The target is the flagellar FliJ protein from Halioglobus sp.

Target sequence: MDVDKLGKVAGVAKSATQQSALDFKATQQAHRDKCDQLEQLQQFKREYEAQLESMGVQGMAARQLQDYRLFLGKLNQAIEEQTRAIHSAQQRLGDAREQWIARTRRSAALDQAVDHERLRQRQSRDKAEQREADEKSLARSSGSYDL

Starting minibinder sequence: SLKEQLKPSERMLGVLEIIAEQAQERSASGGGDDDNAKDVFKSLKNFKSEIESYIKKLEKKLKKGKKKKASEKELIDKAQAALQDTITFFARYL

Here is the predicted structure of the unmutated complex.
């Protein structure tokens, strides 16, 4: 592969690495947000259960107690759903991390290949120019000698 | 402080928003249109805005130092009761 094609491939790989870094950051934030939401649900549940216990001691209307228990059921359902969403977000985070690592490694390897090939071409060109200069000097000496 | 007394109401609103978001996500991934979940979420956002406005109104009255009966506790209790009624209402539709 010539150095111009190799450089284009390296450029594409660098762009893919940048995109995967953004994806990794986004999935990390999404996972943290879902964990924060679970903490909010669990803290509220503790407060809500204490409230419900106090109301039972103070003799609340039966309808109000029923409504509170209904919402406690919805709250428990929400906690279960959030727990599952966290597990899914954690899997997506792991996948994004692995993709970012893989693309970083590929980009670095391609950069090294480009640098190595550019150095080889420069050295080959310098050697060719030196041989041409040597041949011209020899031809000039030979022509001068024929006199 | 008034903000600290109303923090439980703010946490209730946050919890309702989480529940409504879950309902919207179920509707989207299930391939069905759950217009009730969308309507509930919109109603929760409107109610949250009304509660925030009400809290700002109470804070202004406290800053001016005007006394109006035993009314600050009464106003807070009314806001909390209204929020609890809203929670109960939406729990039956979420």
């Amino acid at each position: 592969m010539d150095v111009d094609k190799l450089g284009k491939v390296a450029g594409v790989a660098k762009s893919a690495t940048q995109q995967s870094a953004l994806d990794f950051k986004a999935t990390q934030q999404a996972h943290r947000d879902k964990c924060d939401q679970l903490e909010q649900l669990q803290q509220f549940k503790r407060e809500y259960e204490a409230q419900l216990e106090s109301m039972g001691v103070q003799g609340m209307a039966a309808r109000q107690l029923q409504d509170y228990r209904l919402f406690l059921g919805k709250l428990n359902q929400a906690i279960e759903e959030q727990t599952r969403a966290i597990h899914s977000a954690q899997q997506r985070l792991g996948d994004a991390r692995e993709q970012w690592i893989a693309r970083t490694r590929r980009s670095a390897a391609l950069d090294q290949a480009v640098d190595h090939e550019r150095l080889r071409q420069r050295q080959s060109r310098d050697k060719a120019e030196q041989r041409e200069a040597d041949e011209k000097s020899l031809a000039r000496s030979s022509g001068s000698y024929d006199l | 402080s008034l903000k600290e007394q109303l923090k439980p109401s703010e946490r209730m609103l946050g919890v309702l928003e989480i529940i409504a978001e879950q309902a919207q996500e179920r509707s989207a991934s299930g391939g069905g249109d759950d217009d009730n979940a969308k309507d509930v979420f919109k109603s929760l956002k409107n109610f949250k805005s009304e509660i925030e406005s009400y809290i700002k109104k109470l804070e202004k009255k406290l800053k001016k130092g005007k006394k109006k009966k035993a009314s600050e506790k009464e106003l807070i209790d009314k806001a909390q009761a209204a929020l609890q009624d809203t929670i109960t209402f939406f729990a039956r539709y979420l």

All structures here are computed, and every gain, loss or tie in binding is a prediction rather than a measurement.

The first design is I18M/A91V. In the starting binder, I18 on helix 1 lies against the target's Q37, Q40 and L41, and A91 on helix 3 touches the target's F71. The design is a poorer predicted binder and is not kept. The model cannot place it on the target with confidence, so there are no new contacts to interpret, and either replacement could be responsible.

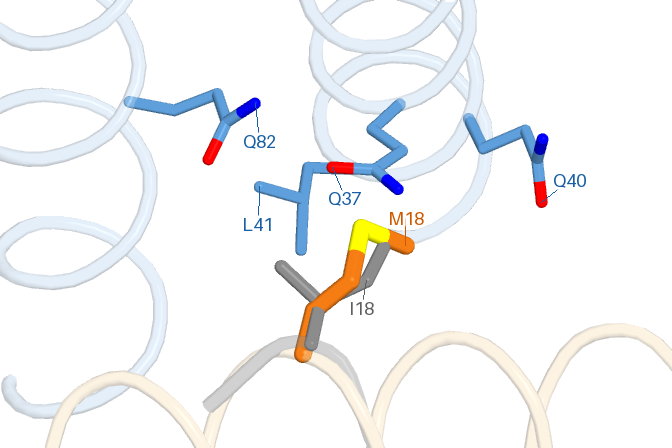
I18M beside the target's Q37, Q40, L41 and Q82, with the old side chain in gray, the new one in orange and target residues in blue. The close-ups each come from a single predicted structure, whose polar contacts are dashed; the description keeps to bonds found in a majority of the models.

P8L/M12A changes binder helix 1, where P8 has no consistent partner and M12 rests on the target's F44. The modelled interaction gets stronger, and this design becomes the current lead. L8 reaches the target's F44 and Q51, while A12 still touches F44. The binder's R11 also picks up the target's Q43, and its I87 picks up Y48. Leucine may supply nonpolar surface while alanine lets the helices sit closer, but this design cannot separate their effects.

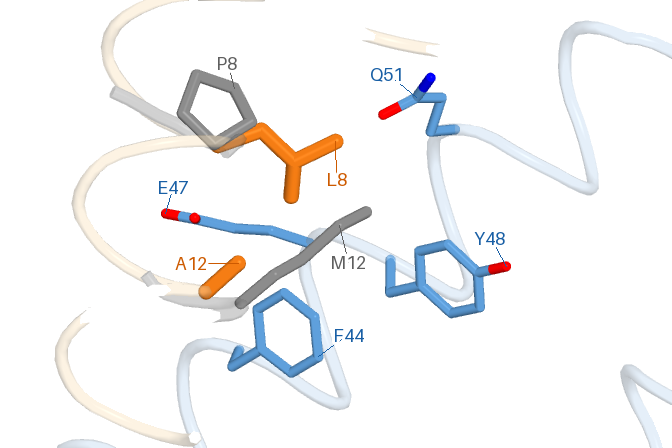
P8L/M12A with the target's F44, E47, Y48 and Q51.

R92Y replaces an arginine on binder helix 3 that sits near the target's like-charged R63. The design ranks about level with the current lead, which stays. Y92 hydrogen-bonds to the target's D67 and leans on L70. Removing a possible repulsion and adding these contacts looks helpful, and the contacts do not explain why no gain follows.

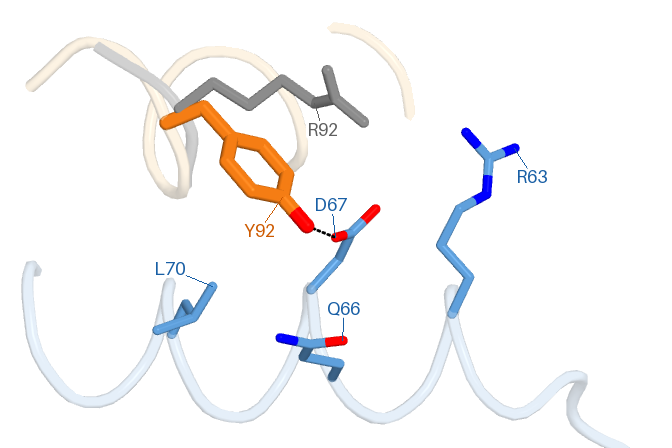
R92Y with the target's R63, Q66, D67 and L70.

I18V/I87S shortens two binder isoleucines: I18, which meets the target's Q37, Q40 and L41, and I87, which meets its Y48 and F71. This design scores below the current lead and is set aside. V18 keeps Q37 and L41 but loses Q40, and S87 makes no lasting contact. Leaving the aromatic rings without that partner is a plausible cost, though the change at 18 may share the blame.

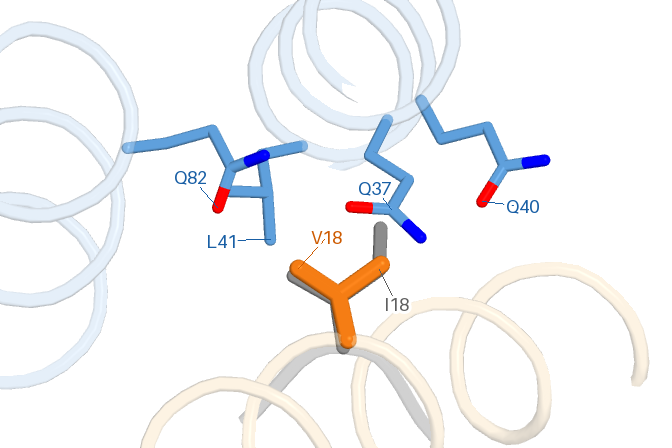
I18V with the target's Q37, Q40, L41 and Q82.

Q22L alters a glutamine on binder helix 1 that hydrogen-bonds to the target's A78 backbone and to Q82, and lies along A78 and E81. Predicted binding is essentially unchanged, so the current lead stands. L22 still touches A78 and E81, but the hydrogen bonds go, as does the contact between the binder's F90 and the target's F71. Those bonds appear dispensable, perhaps because nonpolar packing makes up for them.

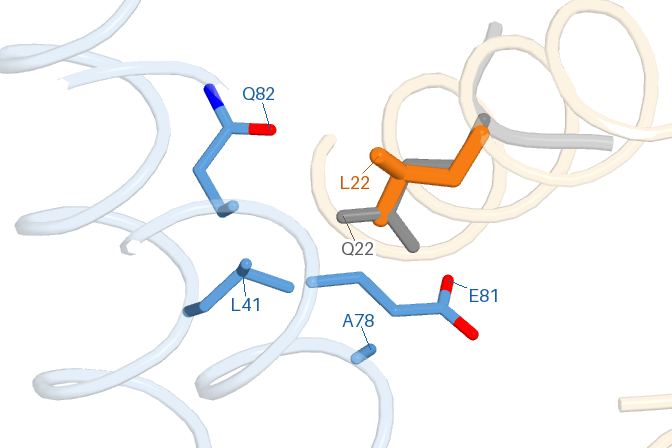
Q22L with the target's L41, A78, E81 and Q82.

I87T changes only the helix 3 isoleucine that contacts the target's Y48 and F71. The result is a better predicted binder and is carried forward. T87 retains both rings, and the binder's Q5 gains a hydrogen bond to the target's Q51. Threonine is branched like isoleucine but smaller, and it has a methyl group that serine lacks. It may therefore fit more comfortably while still reaching the rings.

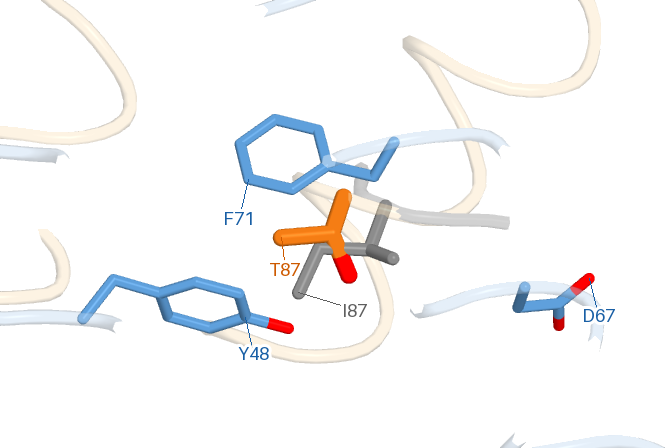
I87T with the target's Y48, D67 and F71.

R11P/I18V acts on binder helix 1, where R11 forms a salt bridge with the target's E47 and I18 touches Q37, Q40 and L41. The design ranks far worse than the current lead and is dropped. P11 touches the target's F44 in place of E47, and V18 again loses Q40. The binder's L8 comes away from F44 and E47, and its Q5 loses the bond to Q51, although its L94 gains the target's K74. Proline removes the charge and a backbone hydrogen-bond donor, so it may distort the helix, but its effect is not isolated from that of V18.

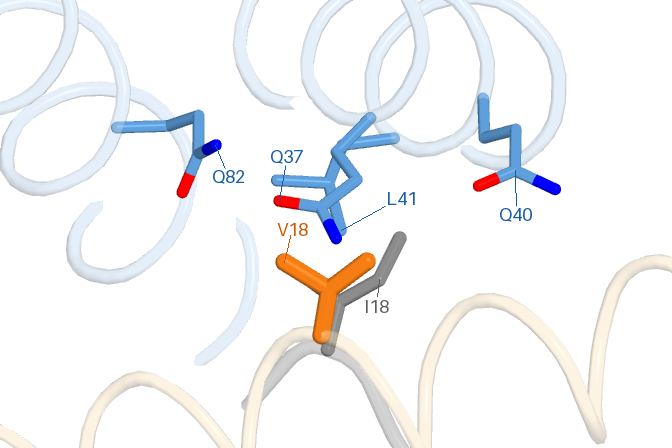
I18V with the target's Q37, Q40, L41 and Q82.

F90M replaces a ring on binder helix 3 that rests against the target's F71. The design scores above the current lead and takes its place. M90 keeps that contact, and the binder's neighbouring A91 now touches F71 as well. A flexible methionine probably moulds around the target's ring more easily than a rigid phenylalanine, letting this turn of helix settle in.

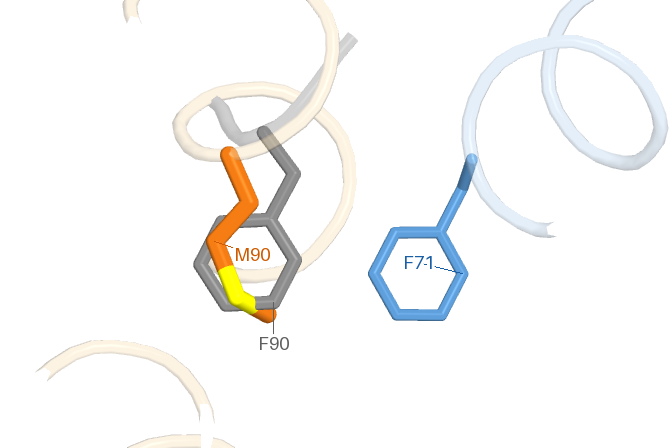
F90M with the target's F71.

Q80N shortens a glutamine on binder helix 3 that only grazes the target's M55. The modelled interaction is about as strong as before, and the replacement is not adopted. N80 hydrogen-bonds to the target's Q51. Such a bond at the edge of an interface may be worth little, since both groups could otherwise bond to water.

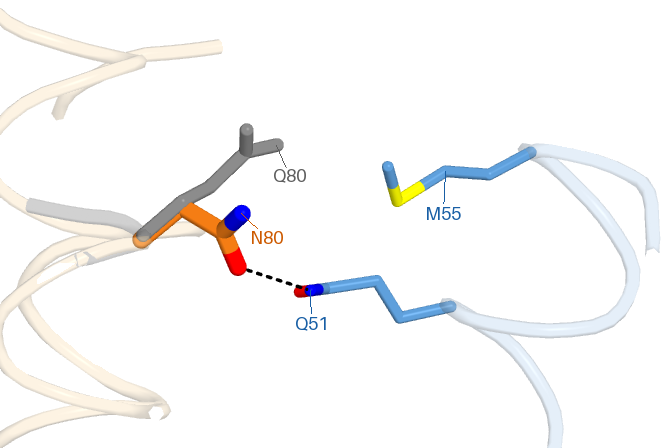
Q80N with the target's Q51 and M55.

E4R/G14K puts positive charges on binder helix 1, where E4 has no regular target contact and G14 just brushes the target's Q40. The design scores about the same, leaving the current lead in place. R4 finds no partner either, and K14 is still only in marginal contact with Q40. Both side chains probably point mostly into solvent.

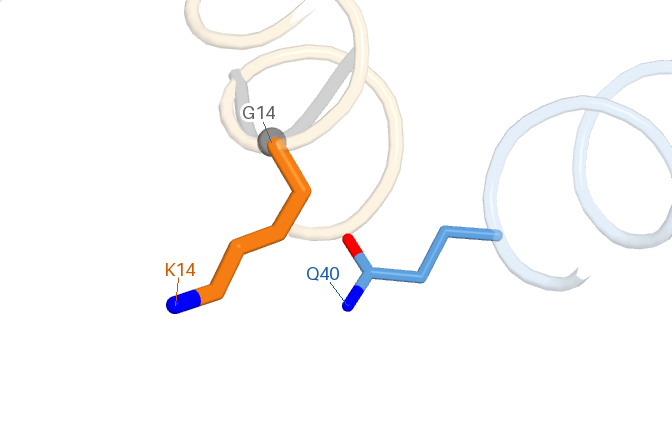
G14K with the target's Q40.

A12M restores the starting methionine where the binder's A12 touches the target's F44. The design ranks worse, so alanine stays. M12 also touches F44, but on binder helix 3, L83 loses the target's F44 and Y48, and T87 loses Y48. The longer side chain seems to hold that helix away from the rings. This suggests that M12A contributed to the earlier gain from P8L/M12A.

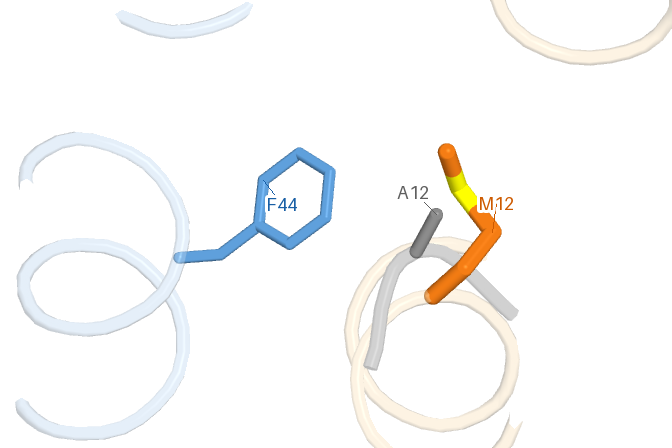
A12M with the target's F44.

V15D changes the valine on binder helix 1 that sits against the target's L41 and F44. The design is a much poorer predicted binder and is discarded. No reliable bound arrangement emerges. The likely reason is that a carboxylate would have to shed its water to enter a nonpolar patch that offers no compensating charge.

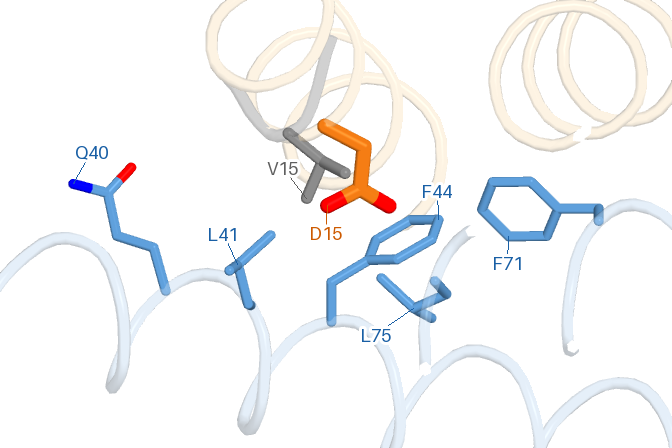
V15D laid onto the earlier design's pose, with the target's Q40, L41, F44, F71 and L75.

L8D replaces the binder leucine that now lies across the target's F44, E47 and Q51. The modelled interaction gets far weaker, and leucine is retained. D8 loses that packing and sits close to the negative E47, while the binder's L83 loses the target's F44 and Y48. Charge repulsion and the loss of nonpolar surface probably act together.

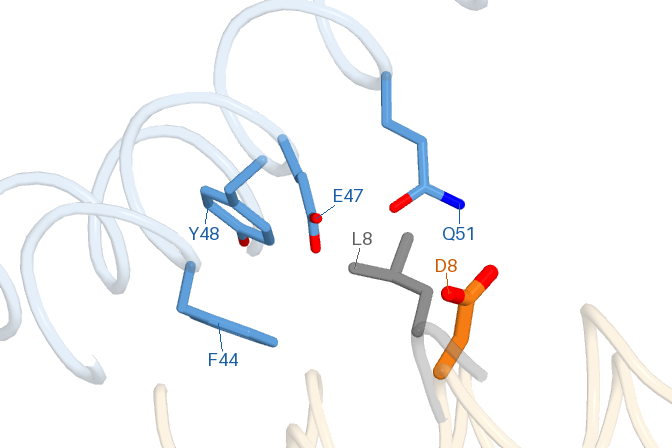
L8D with the target's F44, E47, Y48 and Q51.

A91R enlarges a residue on binder helix 3 that touches the target's L70 and F71. The design scores below the current lead and is not kept. R91 forms a salt bridge with the target's D67 and still meets L70, but no longer F71. The ion pair apparently does not repay the loss of a close fit against the ring.

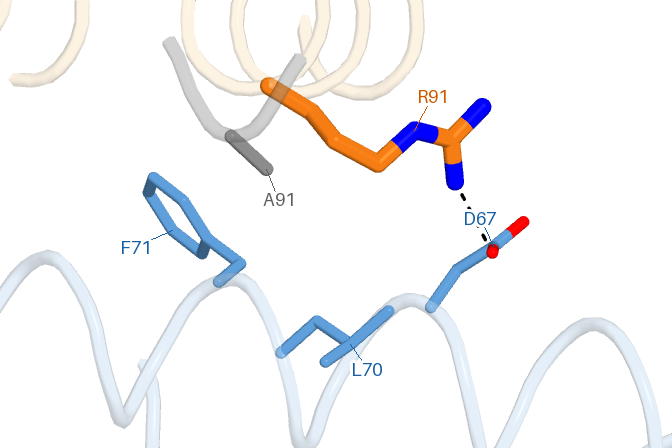
A91R with the target's D67, L70 and F71.

V15F puts a ring in place of the binder valine that contacts the target's L41 and F44. It ranks far worse, and valine remains. F15 reaches the target's F71 and L75 as well as L41 and F44, and the binder's R11 gains Q43. However, the binder's L83 loses F44 and its T87 loses Y48. The ring may act as a wedge, making contacts of its own while displacing helix 3.

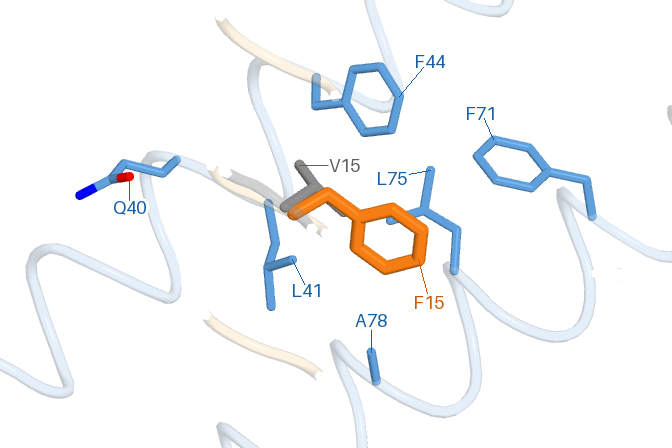
V15F with the target's Q40, L41, F44, F71, L75 and A78.

The best design overall carries P8L/M12A/I87T/F90M. It is a far better predicted binder than the start, and its interface is modelled with confidence.

Final sequence: SLKEQLKLSERALGVLEIIAEQAQERSASGGGDDDNAKDVFKSLKNFKSEIESYIKKLEKKLKKGKKKKASEKELIDKAQAALQDTTTFMARYL

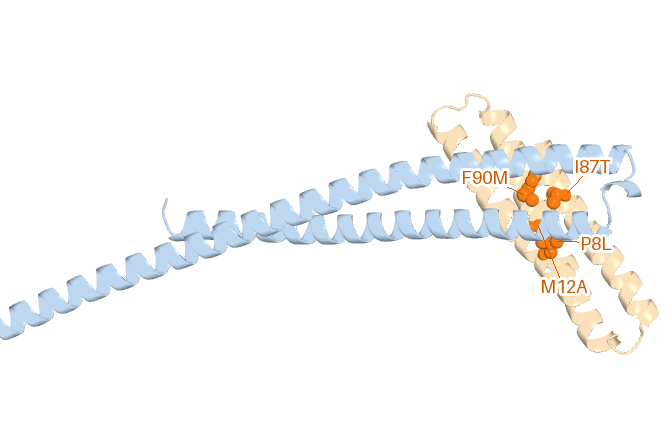
The final complex, with the target in pale blue, the binder in pale orange and the side chains that differ from the start as orange spheres.

The predictions favor a binder whose helices 1 and 3 close snugly over the target's L41, F44, Y48 and F71. On helix 1, that means a nonpolar leucine at 8, a small alanine at 12 and a compact, nonpolar valine at 15. On helix 3, it means L83 against the target's F44 and Y48, a short branched threonine at 87, a flexible methionine at 90 and a small residue at 91. The binder's I18 and its R11, paired with the target's E47, seem worth keeping, although they were only changed alongside other residues. Binder positions 4, 14, 22, 80 and 92 tolerate the replacements tried, and new hydrogen bonds at 80 and 92 bring no predicted gain.

The predictions disfavor negative charge at binder positions 8 and 15, extra bulk at 12, 15 and 91, and possibly proline at 11 or serine at 87. A new contact tends not to pay when it costs the binder its fit against the target's aromatic rings.